# Recognizing the helix and strand of salmonid cystatin-B

A histidine sits among the lysines and glutamates of a helix in salmonid cystatin-B, a cysteine protease inhibitor. This helix, an adjoining loop and a nearby strand form the site for an antibody Fv. The structures and binding effects described here are computed estimates that only experiment could confirm.

Target: IMMCGGAAQVKDATPEVQQICDKMKPHAEEKAGKKFDVFTAKTFTTQVVAGTNFFIKVHVGGDEFMHLCVHKTLPHAGGKLELHRVQTPKTHNDPIGFF

Starting Fv: VH: QVQLVQSGAEVKKPGSSVKVSCKASGGDFEYFTIGWVRQAPGQGLEWVGSVSRYFDKTNYARKFQGRVTITADKSSNIAYMELTSLRFEDTAVYYCARVKPGIVTEDGDGSLSEIDVWGQGTTVTVSS VL: QSALTQPPSASGSPGQSVTISCTGTYNDIGRYNFVSWYQQHAGKVPKLMIFEVSKRPSGVPDRFSGSKSGNTASLTVSGLQAEDEADYYCSSPVFGTRYIVFGGGTKLTVL

Predicted structure:
């Protein structure tokens, strides 16, 4: 069954989104099994859940990208970030979306 | 192409200790979580504990708390599991394993997920 | 502490499908989408067959599939072949810990 939901609006990364990526970088490296010297957010989309899911396209050097799924909990739960899933490797042409 | 190669079989007496090594190759060991799983003869798989050098975190299953020490040496890419006060029921094959993270919080806490690489196993026999 | 319950055995004829269940609690299978399945032939090391409930590592045939509903995960082996005869173990993380629990194992026999 297909996920029913509105098409995600893809936005250019903001300083806030880059800050999220910076906090998640060590965890993304652990999930990917390697260190990244370049870790630059390019685009993202969001999904409202109990909190917010951020789906972020990150440039990791050369022609290589990865996608992050980062959950931010509700304010009463502390507004904490959780790295849920990563997709790697990705290319420039792989659009960010829900996963 | 990550590989985990373990030290050879051990025969030990009750009350003694064993230290099993696990050498990693084909990846960036600093970012590995190395887990230890044992399997007694004819029995299922049982979690012992793990170490993550990147986050400086260790964990031990409650059954082994106080008898097990799991460490990792970044300079040699070797992880170790030491089990003390050996009993007959500690007779088992001990596997080291690379364990992938599950959900990870910004504090570095979180869950573990799948084991995608297994060592060949080290048979430890405890007999008098 | 939670334990994952698997049937001790399962069987099928070549070409048939067999489903192995793995039942836990809300604090493991119910809470996380990190169920894994391992295949172990006699005398061999375990091999990862399914991770994150339903994903297959490279090299695992698509006749192996996984799912979950509530606190129960399932491994389905379709098009059963003789080499599928092995022990199968499920696993899941447990909330509030950094360790994994395993199911007790299911011996799959190909008749």

Numbering runs sequentially along each chain. Heavy CDR-H1 meets target Glu29, Glu30 and Lys35, while CDR-H2 rests on target Pro26 and that histidine, His27. CDR-H3 spans the helix and the strand, largely through backbone hydrogen bonds. Each trial mutates the running best, initially this Fv, and is compared with it.

## Trial 1: heavy p.Ile103Leu

Heavy Ile103, in CDR-H3, lies against target Glu82 and His84 on the strand. The p.Ile103Leu variant is predicted to bind the target less well and is dropped. No reliable bound structure emerges, so any role for isoleucine's β-branch in shaping the loop remains conjecture.

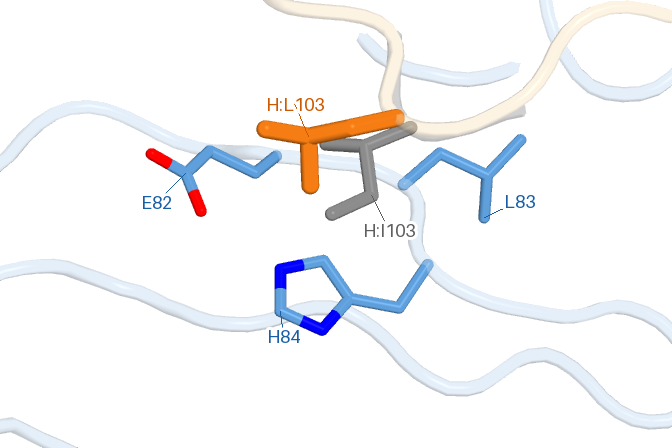
Heavy p.Ile103Leu beside target Glu82, Leu83 and His84, with the old side chain gray, the new one orange and target residues blue. Throughout, dashed lines are the polar contacts of just the one model drawn; some don't hold up in repeat predictions, and the text doesn't count them.

## Trial 2: heavy p.Pro101Asp and p.Glu106Gln

Heavy Pro101 contacts target Glu30 and Lys31, hydrogen-bonding to the latter through its backbone. Heavy Glu106 hydrogen-bonds to target His27 and Leu81. The pair gives a worse predicted binder and is discarded. Its placement is uncertain, though losing proline's rigidity and adding an acid near target Glu30 are plausible costs.

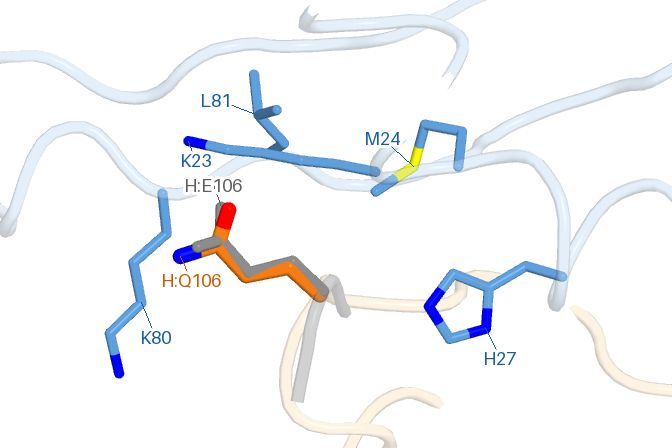
Heavy p.Glu106Gln with target Lys23, Met24, His27, Lys80 and Leu81.

## Trial 3: heavy p.Thr33Val and p.Ile103Leu

Heavy Thr33, in CDR-H1, hydrogen-bonds to target Glu30, and heavy Ile103 lies on the strand. In summary, the prediction is a setback, and the starting Fv stays. The complex cannot be modelled with confidence. Valine lacks threonine's hydroxyl, but Leu103 is unfavorable alone, so valine's share is unknown.

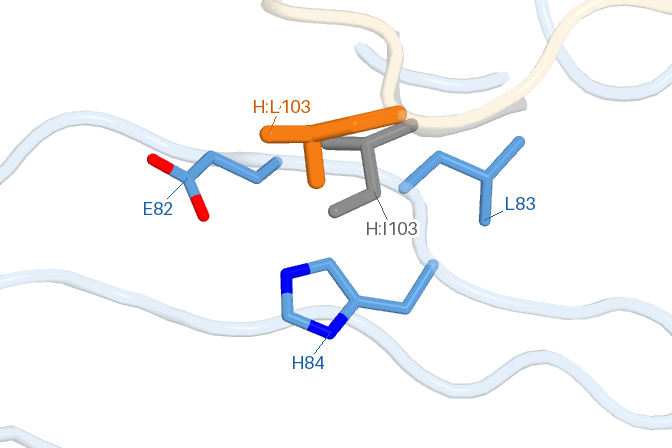
Heavy p.Ile103Leu with target Glu82, Leu83 and His84.

## Trial 4: heavy p.Tyr31Ile

Heavy Tyr31, in CDR-H1, leans on target Glu29 and Lys35. Set against the target, the variant shows a large gain in predicted affinity and becomes the running best. Isoleucine keeps both contacts and adds target Gly33 and Lys34, while heavy Asp28 now reaches target Lys35. An aliphatic side chain probably nestles into this loop more closely than a broad ring.

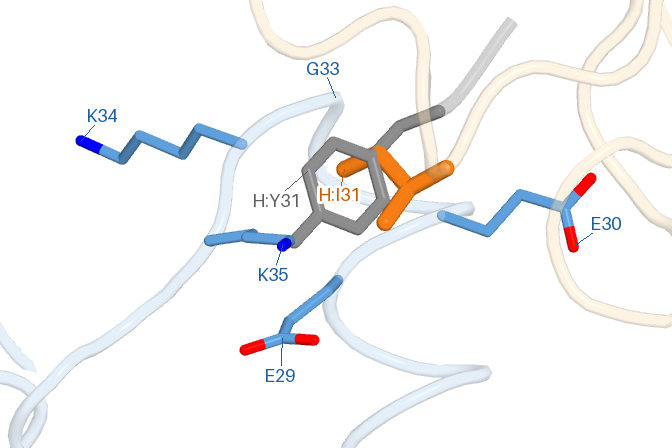
Heavy p.Tyr31Ile with target Glu29, Glu30, Gly33, Lys34 and Lys35.

## Trial 5: heavy p.Glu106Leu

In the running best, heavy Glu106 touches target Lys23, and its backbone bonds to target His27 and Leu81. This variant is expected to bind far worse and is set aside. Leucine contacts target Lys23, Met24 and Leu81, but both hydrogen bonds disappear. The loop apparently shifts, at a cost that added packing and new CDR-H2 contacts do not repay.

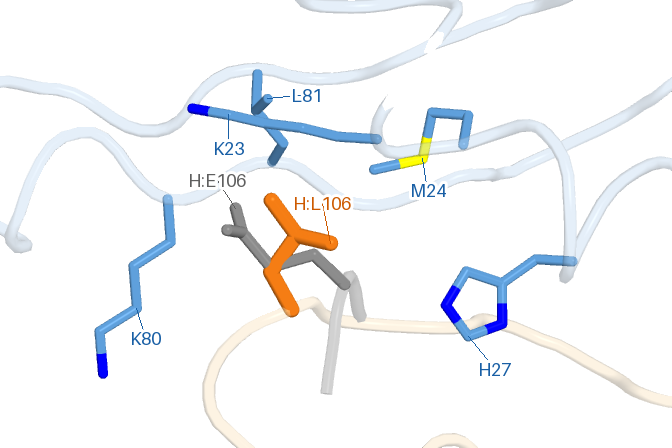
Heavy p.Glu106Leu with target Lys23, Met24, His27, Lys80 and Leu81.

## Trial 6: heavy p.Glu30Tyr and p.Gly102Glu

Heavy Glu30 forms a salt bridge with target Lys35, and the backbone of heavy Gly102 bonds to target Lys31. The mutations yield a much worse binder by prediction, and neither is kept. No dependable binding arrangement is found. Tyrosine cannot make the salt bridge, and glutamate may strain a backbone suited to glycine.

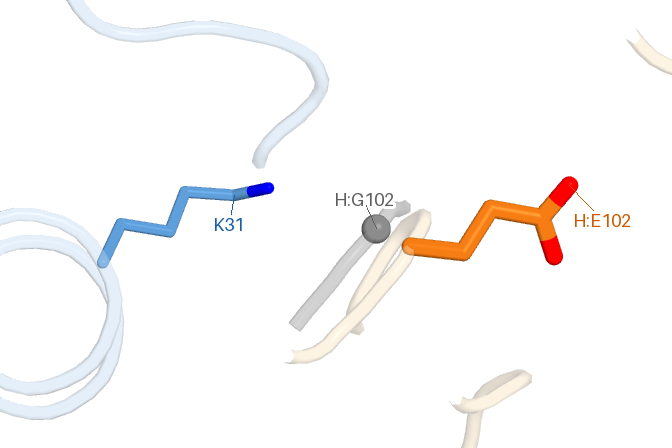
Heavy p.Gly102Glu with target Lys31.

## Trial 7: heavy p.Ile31Leu and p.Gly102Asn

Heavy Ile31 fits against target Glu29 and the Gly33–Lys35 loop, while heavy Gly102 bonds to target Lys31. The computed result is a setback, leaving the running best unchanged. Both replacements preserve these contacts, and CDR-H2 gains some, but heavy Asp28 leaves target Lys35. The contacts do not clearly explain the decline.

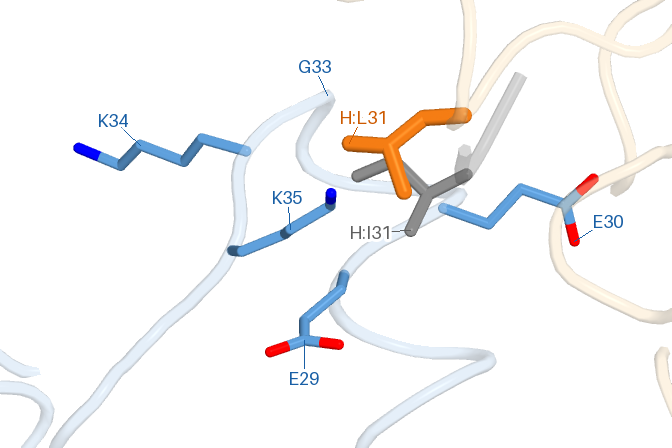
Heavy p.Ile31Leu with target Glu29, Glu30, Gly33, Lys34 and Lys35.

## Trial 8: heavy p.Thr105Val

Heavy Thr105, in CDR-H3, bonds through its backbone to target His27. The variant loses predicted affinity and is not retained. Valine only grazes target Leu81 and Glu82, and the backbones of heavy 105 and 106 both release target His27. CDR-H2 gains contacts, but heavy Ile31 loses target Glu29. Since valine resembles threonine in shape, polarity may help seat this loop.

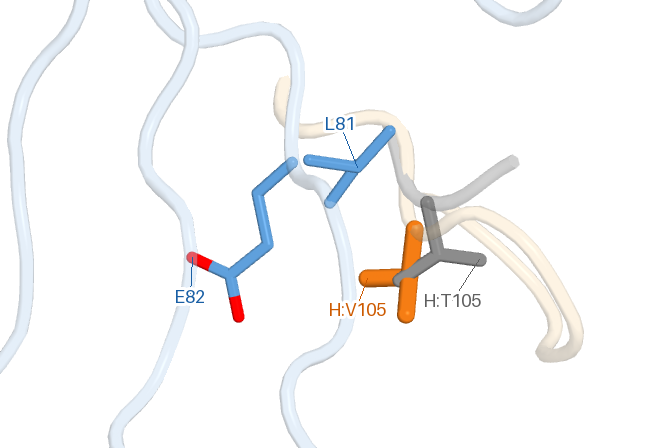
Heavy p.Thr105Val with target Leu81 and Glu82.

## Trial 9: heavy p.Tyr54Arg and p.Thr105Gln

Heavy Tyr54, in CDR-H2, rests on target Pro26, and heavy Thr105 bonds to target His27. This variant is predicted to bind far better and becomes the running best.

Arginine stays on target Pro26, hydrogen-bonds to its backbone and forms a salt bridge with target Glu29, despite the like charge of target Lys35 nearby. Glutamine keeps the His27 bond and also packs against and hydrogen-bonds to target Glu82. Both long side chains plausibly help by bringing hydrogen-bond donors to acidic groups, but their contributions cannot be separated.

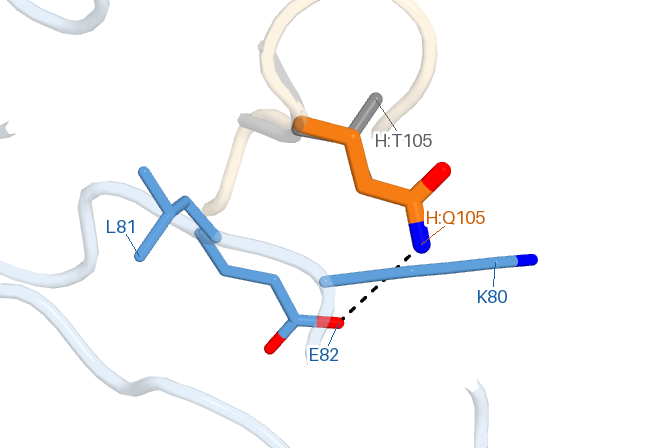
Heavy p.Thr105Gln with target Lys80, Leu81 and Glu82.

## Trial 10: heavy p.Phe32Trp and p.Gln105His

Heavy Phe32 only brushes target Glu30, whereas heavy Gln105 bonds to target His27 and Glu82. The pair makes a worse predicted binder and is dropped. Tryptophan remains marginal. Histidine keeps the backbone bond and the packing but loses the hydrogen bond to target Glu82, perhaps because its ring is less adaptable than glutamine.

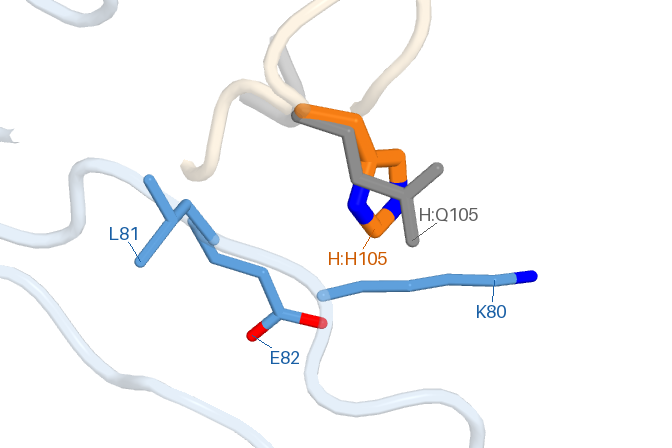
Heavy p.Gln105His with target Lys80, Leu81 and Glu82.

## Trial 11: heavy p.Thr33Asp and p.Pro101Arg

Heavy Thr33 bonds to target Glu30, and heavy Pro101 lies across target Glu30 and Lys31. The prediction amounts to a large setback, so both original residues stay. Aspartate makes no lasting contact, and arginine keeps the backbone bond but stops packing against target Lys31. Heavy Lys100 and Asp28 lose contacts too. Like charges near both new side chains may be responsible.

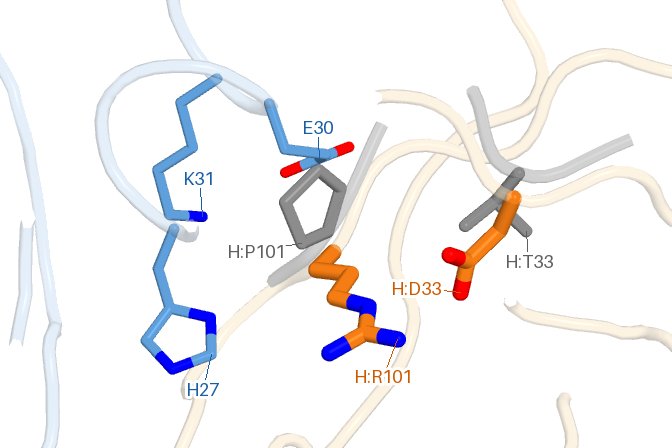
Heavy p.Pro101Arg and p.Thr33Asp with target His27, Glu30 and Lys31.

## Trial 12: heavy p.Ile31Tyr and p.Ile103Phe

Heavy Ile31 sits against the Gly33–Lys35 loop of the target, and heavy Ile103 against its Glu82 and His84. The variant shows a large loss in computed affinity and is discarded. Phenylalanine keeps the strand contacts. Tyrosine gives up target Gly33 and Lys34, and heavy Asp28 and Glu30 lose their salt bridges to target Lys35. Trial 4 points to tyrosine as a likely cause, although phenylalanine may contribute.

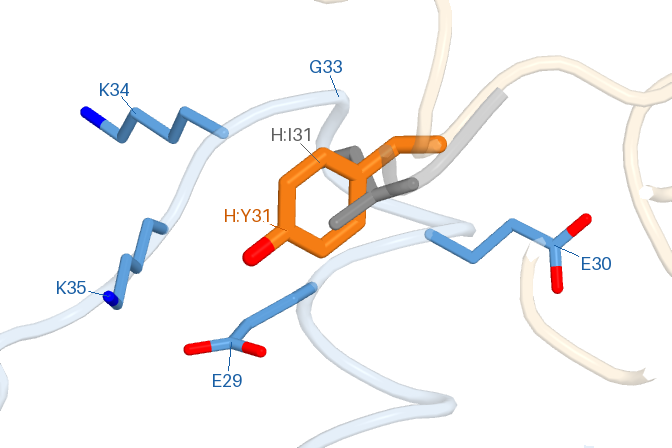
Heavy p.Ile31Tyr with target Glu29, Glu30, Gly33, Lys34 and Lys35.

## Trial 13: light p.Tyr32Glu and p.Phe34Ile

In CDR-L1, light Tyr32 has no consistent target contact, and light Phe34 just skims target Lys31 and His84. The variant is expected to bind better and becomes the running best. Neither new residue contacts the target steadily, so direct interactions do not explain the gain.

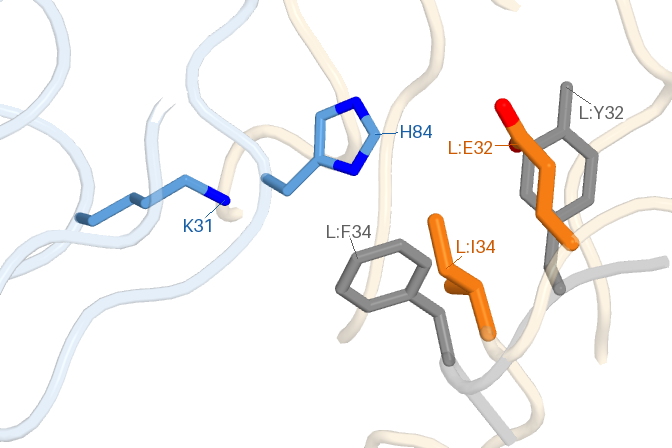
Light p.Phe34Ile and p.Tyr32Glu with target Lys31 and His84.

## Trial 14: heavy p.Ile31Met

Heavy Ile31 contacts target Glu29, Gly33, Lys34 and Lys35. Methionine brings essentially no change in predicted binding, and isoleucine stays. All these contacts persist, suggesting that a flexible nonpolar chain can fill the same space. Elsewhere, heavy Lys100 stops packing against target Lys31, and heavy Arg54 lies close to target Lys35.

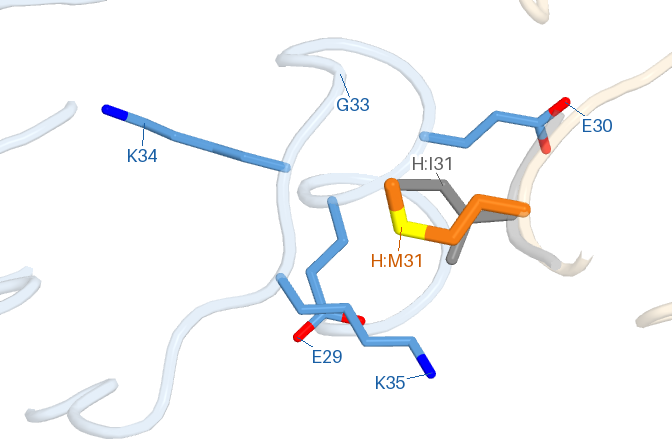
Heavy p.Ile31Met with target Glu29, Glu30, Gly33, Lys34 and Lys35.

## Trial 15: heavy p.Ile31Arg and p.Asp107Tyr

Heavy Ile31 occupies its niche by the target loop, while heavy Asp107, in CDR-H3, scarcely reaches target His27. The modelled outcome is a large setback, and neither mutation is kept. Tyrosine stays peripheral. Arginine gains a salt bridge to target Glu29 but loses Gly33 and Lys34, and heavy Asp28 and Glu30 lose interactions with target Lys35. The new ion pair seemingly cannot make up for the disturbed fit.

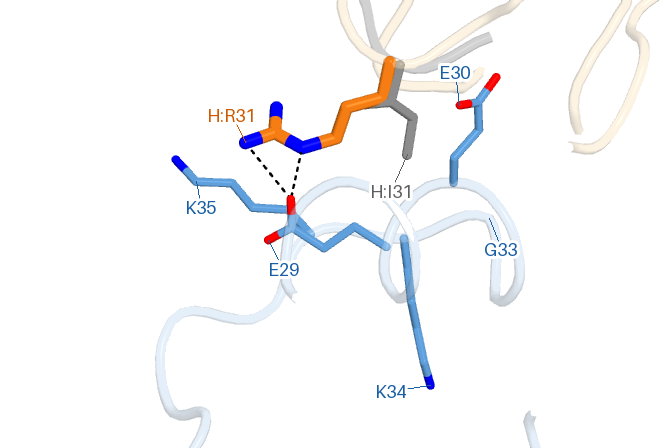
Heavy p.Ile31Arg with target Glu29, Glu30, Gly33, Lys34 and Lys35.

## The resulting Fv

The overall best comes from trial 13 and carries heavy p.Tyr31Ile, p.Tyr54Arg and p.Thr105Gln with light p.Tyr32Glu and p.Phe34Ile. It is predicted to bind far better than the starting Fv, through a confidently modelled interface.

Final Fv: VH: QVQLVQSGAEVKKPGSSVKVSCKASGGDFEIFTIGWVRQAPGQGLEWVGSVSRRFDKTNYARKFQGRVTITADKSSNIAYMELTSLRFEDTAVYYCARVKPGIVQEDGDGSLSEIDVWGQGTTVTVSS VL: QSALTQPPSASGSPGQSVTISCTGTYNDIGRENIVSWYQQHAGKVPKLMIFEVSKRPSGVPDRFSGSKSGNTASLTVSGLQAEDEADYYCSSPVFGTRYIVFGGGTKLTVL

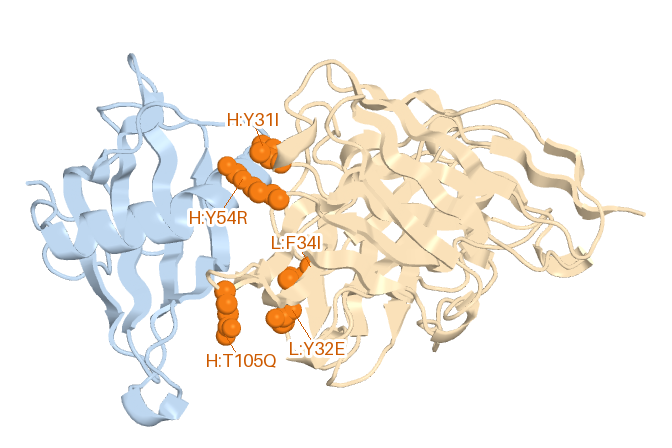
The whole final complex, with the target pale blue, the binder pale orange and side chains that differ from the start as orange spheres.

## What this target wants from a binder

The predictions favor isoleucine or methionine at heavy 31, against the target's Gly33–Lys35 loop, with acidic heavy Asp28 and Glu30 beside target Lys35. They also favor long hydrogen-bond donors, as a pair: heavy Arg54 at target Glu29 and heavy Gln105 at target Glu82. Heavy Thr33 supplies a hydroxyl to target Glu30, and heavy Phe55 covers target Pro26 and His27. Light Glu32 and Ile34 are favored together, for unclear reasons.

CDR-H3 carries the rest. Heavy Lys100, Pro101 and Gly102 hold target Lys31, heavy Ile103 and Val104 follow the strand, and the backbones of heavy Gln105 and Glu106 bond to target His27.

The predictions argue against tyrosine at heavy 31, leucine at heavy 103, and nonpolar replacements at heavy 105 or 106 that break the His27 bonds. Arginine at heavy 31 and replacements at heavy 33, 101 or 102 also look risky, though these are tested only in combination.